The nanobody covered a surface of helices and strands on a nuclear transport factor 2 family protein from Actinomycetes. Charged and nonpolar side chains lay close together across this site. All structures and outcomes described here were computed, and none was measured in an experiment.

Target sequence: MSDNVVSRFFELGAKEDLDGAWECFADDGVWILPEGDGPGTTLNKQEIREHIEKMNELSHQITAQGLEGVFEKPVFLTGGEQAVVEWSLRKIGGDVIERGIDLFTLRDGKILVKDVFRKA

Starting nanobody: QVQLQESGGGLVQAGGSLRLSCAASGRTDDLLEMAWFRQTPGKEREFVAAIRWSKGTPLYADSVKGRLTISRGNAKNTVSLQMNVLKPDDTAVYYCAAKFFDGSGQQYYWGQGTQVTVSS

Here is the predicted structure of the unmutated complex.
């Protein structure tokens, strides 16, 4: 069991405890997608639940293609209110195809913002 | 510390069937999935099938199109691959793999492989 909310979020998601992963977000928490112009599409708490479901389904499709998403251990910034997670899409046992970072802003042990950046 | 033991490989005539098994030991918590890969000399390792451990959801590479069935076995942390209507092109070393959540990332652990040889 992970000691910080960011690691707990990924652990619960990986174990397909989707409600648990969703509850890692604060009630006013947001997930900002890397798609779209400018700041990216922002999902509220209710929209996040559906998005977690879609990401889990996508993970099944990706695995069936011999690919996997990998999330690295979070690195906490000074003050502990923000964390960065590097991620990649890769061939299982092979080369990285795509990569990026998630920037987390935390409040009271919950995720307030999950801001996703994909390397161009 | 994670150890994977494959069994069930061998020589079989085209059109025949074979059942592979694999058991993971050394760590029994945080298992996310088990999978089969195969490799022929001079080629990259190819994804064959995986099973998500949470609900037993099977996932297959397009190349195996309903001839292979992955399932959780009767023993703890055991996976089986039922292989039917075998063709000479199915000849390969079949590797069992397991993915565990370990807090620092998610990586496959690999078995030593078991030879499957399909004669015409």
């Amino acid at each position: 069991m992970s000691d910080n909310v960011v690691s707990r979020f990924f652990e619960l998601g990986a174990k397909e405890d989707l409600d648990g992963a969703w509850e890692c977000f604060a009630d006013d928490g947001v997930w900002i997608l890397p798609e779209g112009d400018g700041p990216g599409t922002t999902l509220n708490k209710q929209e996040i639940r559906e998005h977690i479901e879609k990401m889990n389904e996508l993970s099944h499709q990706i695995t069936a293609q011999g690919l996997e998403g990998v999330f690295e251990k979070p690195v906490f910034l000074t003050g502990g209110e923000q964390a960065v997670v590097e991620w990649s899409l890769r061939k299982i046992g092979g080369d990285v195809i795509e990569r990026g970072i998630d920037l987390f802003t935390l409040r009271d042990g919950k995720i307030l913002v999950k801001d996703v950046f994909r390397k161009a | 510390q994670v150890q994977l033991q494959e069994s069930g490989g061998g020589l079989v005539q085209a059109g025949g069937s074979l059942r592979l098994s694999c058991a993971a030991s050394g760590r029994t918590d945080d298992l996310l999935e088990m999978a089969w890969f195969r490799q022929t000399p001079g080629k990259e390792r190819e994804f064959v099938a995986a099973i998500r451990w949470s609900k037993g959801t099977p996932l297959y590479a397009d190349s195996v199109k309903g001839r292979l069935t992955i399932s959780r076995g009767n023993a703890k942390n055991t996976v089986s691959l039922q292989m039917n209507v075998l063709k000479p092109d199915d000849t390969a070393v079949y590797y069992c793999a397991a993915k565990f959540f370990d807090g620092s990332g998610q990586q496959y652990y690999w078995g030593q492989g078991t030879q499957v040889t399909v004669s015409s």

Numbering runs sequentially along each chain, without an antibody scheme, and every mutation belongs to the binder. At the start, the binder's D30, L32 and F101 faced the target's helix carrying E11, A14 and K15. Its F47, R52 and L59 met the target's stretch from S59 to G66, while its F37, E44, K99, Y108 and W110 reached the target's E68, K91 and I92. Each candidate was built on the best design so far and compared with it.

## Candidate 1

R52S with G103D was predicted to destabilize the complex greatly. In CDR2, arginine had hydrogen-bonded to the target's S59 and T63 and rested against H60. The much shorter serine bonded only to the target's E16, so lost reach may have mattered. Position 103 grazed the target's K73 before and after, and the binder's K99 lost its salt bridge.

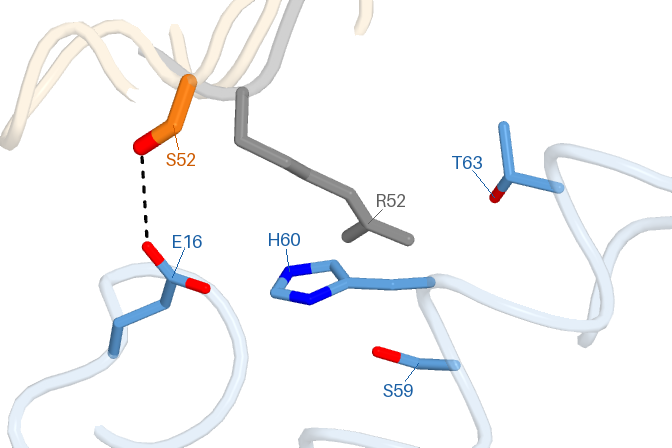
R52S near the target's E16, S59, H60 and T63, with the old side chain gray, the new one orange and target residues blue. In every panel, a dashed line is a polar contact in that particular model; the text counts only contacts that most of the models share.

## Candidate 2

A50S and L59K, both in CDR2, were predicted to destabilize the complex. Serine, like alanine, made only glancing contact. Lysine stayed against the target's H60 but exchanged T63 for Q61 and A64, and the binder's R52 lost its hydrogen bond to T63. A charged side chain may have suited this patch less than leucine.

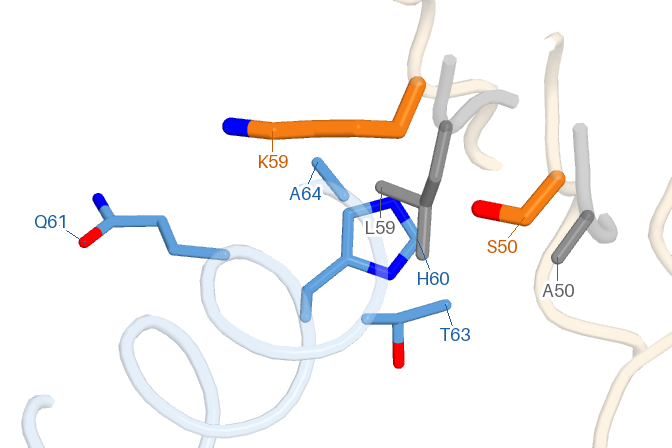
L59K and A50S beside the target's H60, Q61, T63 and A64.

## Candidate 3

Together, T57I and F101W were predicted to stabilize the complex. In CDR2, isoleucine settled against the target's H60, which threonine had only brushed. In CDR3, tryptophan spread across the target's F10, E11 and A14, where phenylalanine had covered E11 alone. Either may have helped by burying more nonpolar surface, and both were carried forward.

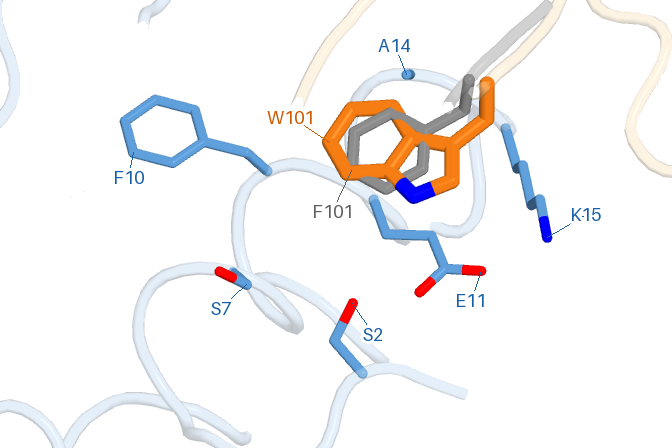
F101W among the target's S2, S7, F10, E11, A14 and K15.

## Candidate 4

A large predicted destabilization followed A50G, R52Y, K99E and G105V. Tyrosine kept contact with the target's H60 and T63, but lost arginine's bonds to S59 and the salt bridge it had by then formed with E16. Glutamate at 99 gave up the salt bridge to the target's E68, and glycine at 50 touched nothing steadily. Valine's new backbone bond and contact with the target's F71 apparently could not compensate.

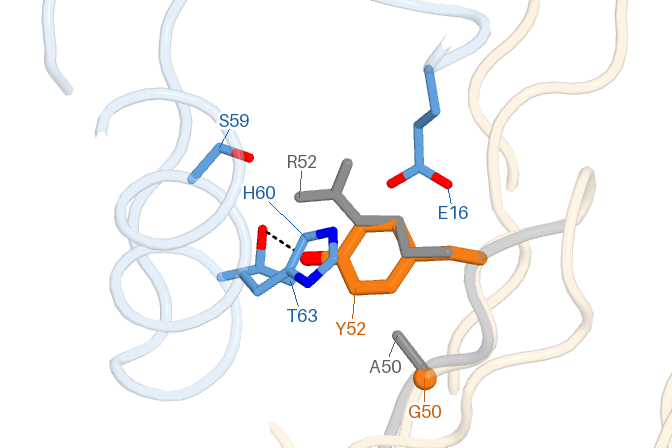
R52Y and A50G near the target's E16, S59, H60 and T63.

## Candidate 5

R52D, W101N, Q106M and Y108L were predicted to destabilize the complex severely. No reliable binding arrangement emerged, so the new contacts were unknown. The mutations put an acid where arginine had paired with the target's E16, and removed aromatic rings from its F10–A14 patch and from I92. Any of these could have contributed.

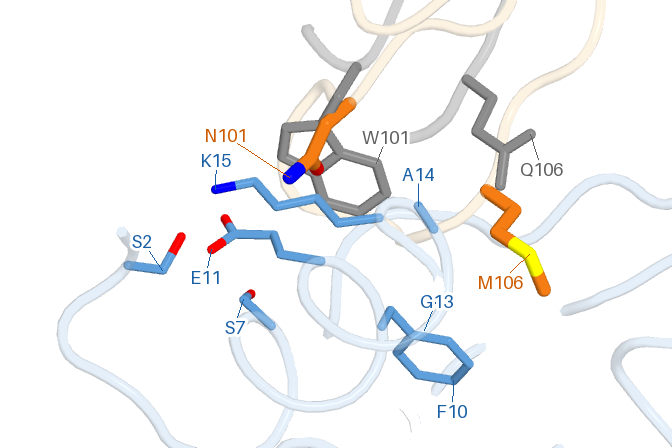
W101N and Q106M with the target's S2, S7, F10, E11, G13, A14 and K15.

## Candidate 6

With D30N and Q106V, the complex was predicted to be strongly destabilized. In CDR1, asparagine replaced a salt bridge to the target's K15 with a hydrogen bond, while removing a like charge near E11. Position 106 still only skimmed the target's A14. The binder's R52 lost its bonds to S59, but the local changes did not readily explain so large an effect.

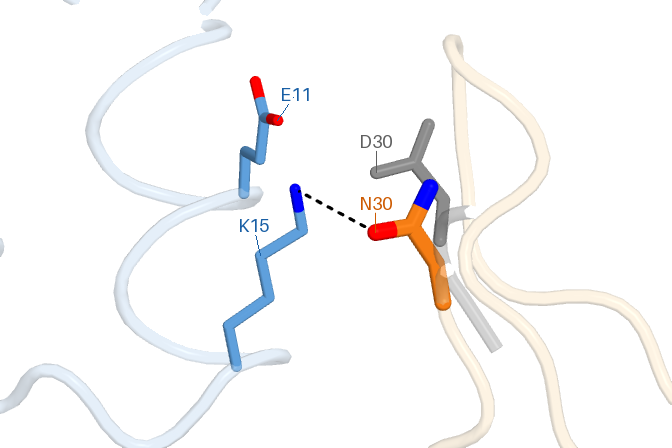
D30N beside the target's E11 and K15.

## Candidate 7

The combination of L31I, E33Q, S54A and K55G was predicted to destabilize the complex sharply. Alanine lost serine's hydrogen bond to the backbone of the target's K15 and leaned on E16 instead, while the binder's R52 lost its bond to T63. Positions 31, 33 and 55 had little or no contact in either form. Glycine may have loosened CDR2, though the contacts left the cause unclear.

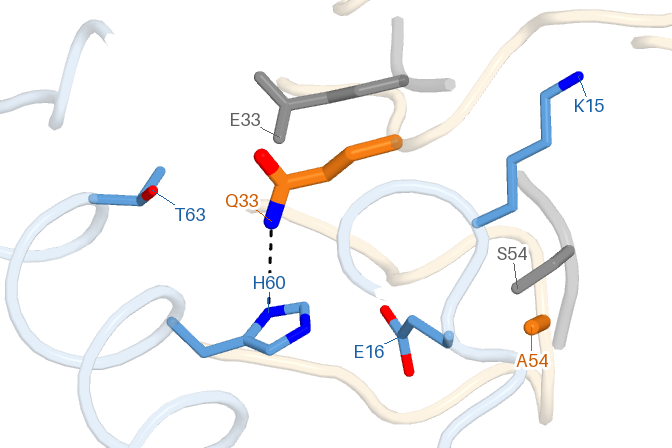
S54A and E33Q near the target's K15, E16, H60 and T63.

## Candidate 8

R52N, S104Y, Q106I and Y108F brought a large predicted destabilization. Asparagine hydrogen-bonded to the target's E16 but no longer reached S59, H60 or T63. Tyrosine at 104 stayed against the target's K73, isoleucine gained contact with A14, and phenylalanine kept I92 while losing E68. The binder's K99 also lost its salt bridge, so weakened polar links were a plausible cause.

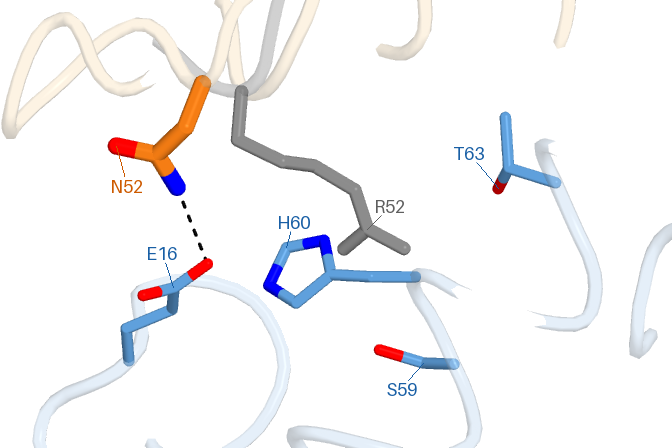
R52N with the target's E16, S59, H60 and T63.

## Candidate 9

For L32G, E33Y, Q106F and Y108V, the prediction was a heavily destabilized complex. The nanobody could not be placed with confidence. Glycine removed the leucine that had covered the target's A14 and K15, and valine shortened the side chain beside E68 and I92. The new rings at 33 and 106 may also have crowded positions that had made only light contact.

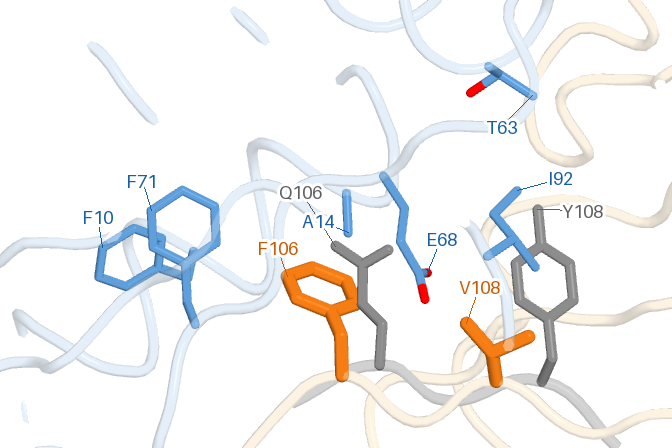
Y108V and Q106F near the target's F10, A14, T63, E68, F71 and I92.

## Candidate 10

E33Q, S54A, S104G and Y108D were predicted to stabilize the complex, and all were carried forward. The contacts did not explain the gain. Glutamine still just grazed the target's T63, alanine lost the backbone bond to K15, and glycine reduced contact with K73. Aspartate gave up tyrosine's packing and put a like charge near the target's E68. Since E33Q and S54A had also appeared in candidate 7, their effect could not be judged apart from the accompanying mutations.

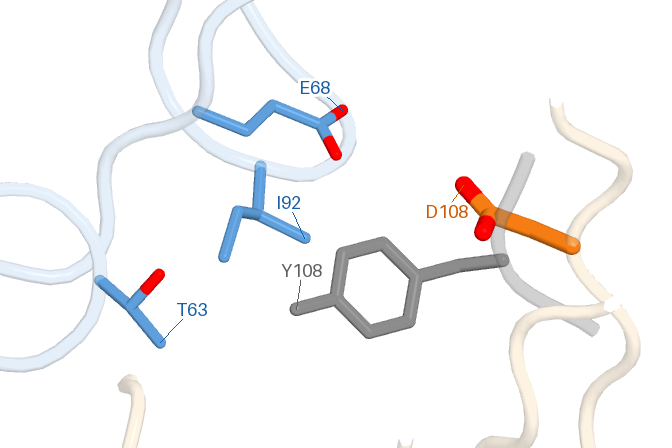
Y108D beside the target's T63, E68 and I92.

## Candidate 11

Introducing R52E and K99F was predicted to destabilize the complex greatly. No dependable model of the bound pair resulted. Both mutations removed positive charges that had formed salt bridges, with the target's E16 and E68 respectively, and glutamate at 52 could have been repelled by E16.

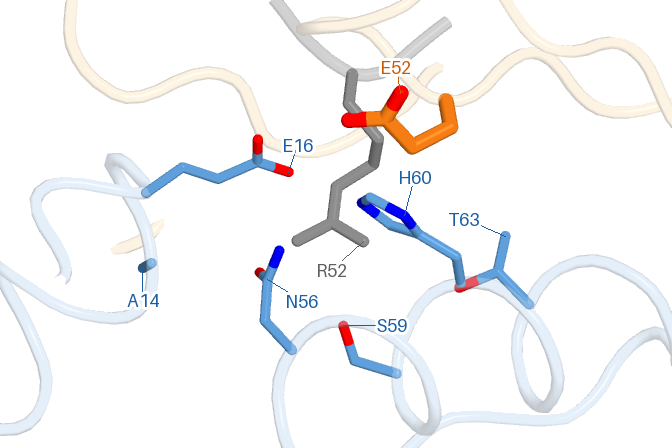
R52E among the target's A14, E16, N56, S59, H60 and T63.

## Candidate 12

D30N with G103D left the predicted stability of the complex about unchanged, and the best design so far stood. Asparagine again traded the salt bridge to the target's K15 for a hydrogen bond, while aspartate in CDR3 gained a salt bridge and a backbone hydrogen bond with K73. These effects may have offset each other. D30N was tolerable here, which cautioned against blaming it alone for candidate 6.

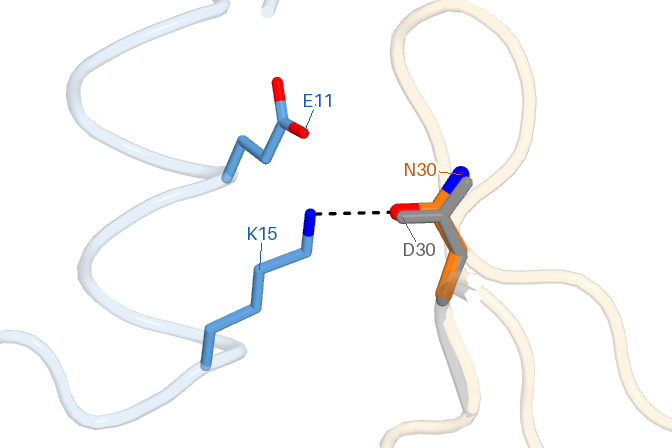
D30N next to the target's E11 and K15.

## Candidate 13

G103D and Q106A were predicted neither to stabilize nor to destabilize the complex appreciably, and were not kept. This time aspartate only brushed the target's K73, so its salt bridge was not a consistent feature. Alanine gave up glutamine's faint contact with the target's G69 and F71, which probably contributed little.

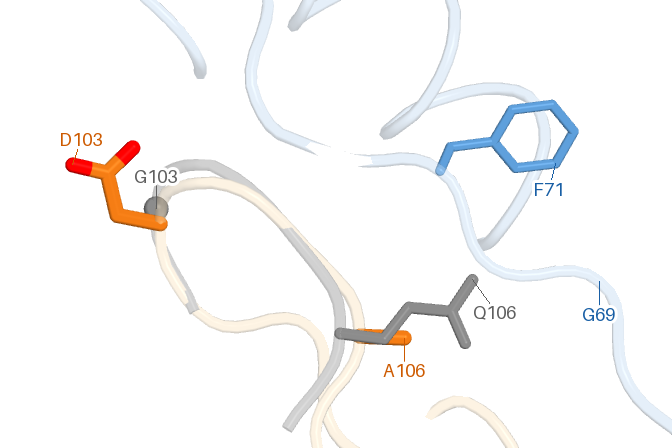
Q106A and G103D with the target's G69 and F71.

## Candidate 14

The complex was predicted to be destabilized by K55E, L59H, W101F and G103Y. Phenylalanine retained the target's F10 and E11 but lost A14. Histidine added a hydrogen bond to the target's H60 and contact with A64, although the binder's F47 lost T63. Glutamate at 55 and tyrosine at 103 made little or no contact. The smaller ring at 101, or an added acid near the target's E16, may have been costly.

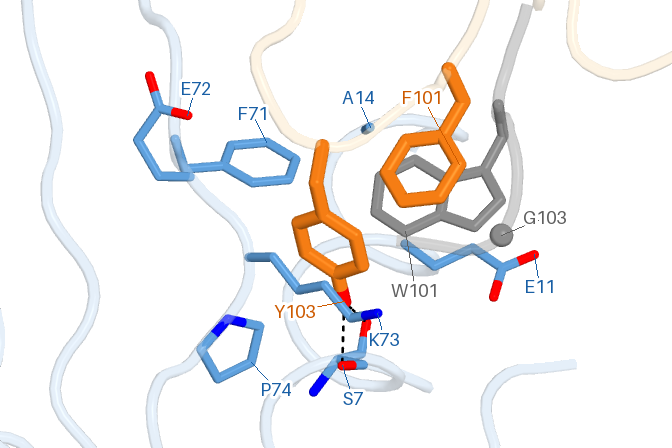
W101F and G103Y near the target's S7, E11, A14, F71, E72, K73 and P74.

## Candidate 15

Pairing R52K with W101E was predicted to destabilize the complex severely. Lysine preserved the charge and contact with the target's H60, yet lost E16 and S59, suggesting that arginine's branched hydrogen-bonding tip mattered too. Glutamate abandoned the target's F10 and A14 and set a negative charge against E11. A new salt bridge from the binder's D102 to K73 was apparently not enough.

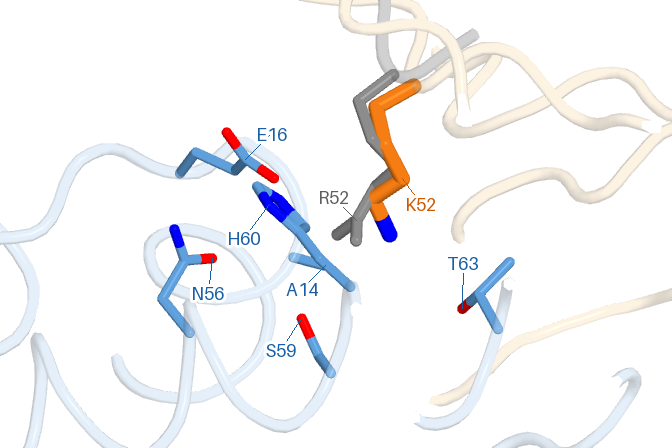
R52K among the target's A14, E16, N56, S59, H60 and T63.

## Candidate 16

L32F and D108H were predicted to destabilize the complex. Histidine replaced the like-charge pairing with a hydrogen bond to the target's E68 and reached I92, which looked favorable. However, phenylalanine kept the target's A14 while losing K15, the binder's D30 lost its salt bridge, and R52 lost its bond to S59. The bulkier ring may have shifted CDR1.

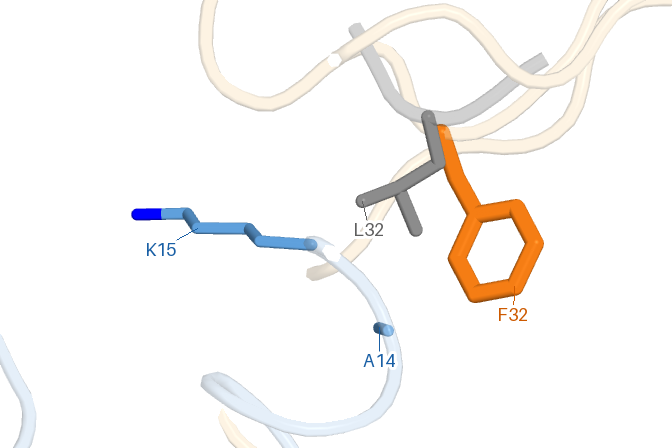
L32F beside the target's A14 and K15.

## Candidate 17

D30I, A50W, L59F and G104Y gave a large predicted destabilization. The position of the bound nanobody was too uncertain to assign contacts. Isoleucine could not preserve the salt bridge to the target's K15, and the larger rings at 50 and 59 may have crowded H60 and T63. Tyrosine at 104 added bulk near the target's K73.

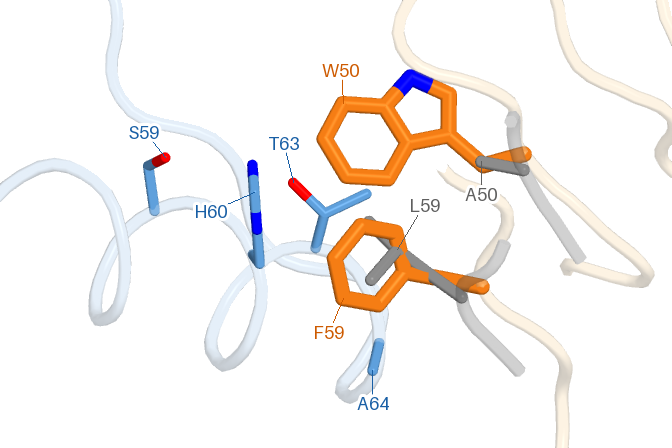
L59F and A50W near the target's S59, H60, T63 and A64.

## What the predictions favor

Candidate 10 was the best design overall. It carried E33Q, S54A, T57I, F101W, S104G and Y108D, and was predicted, with a confidently modelled interface, to form a more stable complex than the starting nanobody.

Final nanobody: QVQLQESGGGLVQAGGSLRLSCAASGRTDDLLQMAWFRQTPGKEREFVAAIRWAKGIPLYADSVKGRLTISRGNAKNTVSLQMNVLKPDDTAVYYCAAKFWDGGGQQDYWGQGTQVTVSS

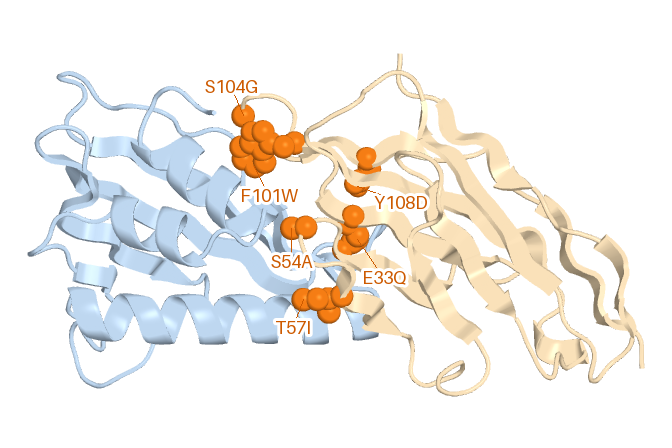
The whole final complex, with the target pale blue, the binder pale orange and side chains that differ from the start shown as orange spheres.

Because mutations always came in groups, the preferences of individual positions remained inferences. The predictions most consistently favored arginine at binder position 52, reaching the target's E16, S59 and H60, since every candidate that replaced it fared far worse. They also favored a broad aromatic ring at 101 over the target's F10, E11 and A14, leucine at 32 against A14 and K15, and aliphatic side chains at 57 and 59 against H60.

Lysine at binder position 99 complemented the target's E68, and aspartate at 30 paired with K15, though asparagine could serve in one setting. The framework's F37, F47, W110 and E44 supplied nonpolar contacts and a salt bridge to the target's K91, but were never varied. Binder positions 103, 106 and 108 accepted some substitutions.

The predictions argued against shortening the side chain at 52, placing acids at 52, 99 or 101 opposite the target's glutamates, and adding bulky rings at 32, 50 or 59.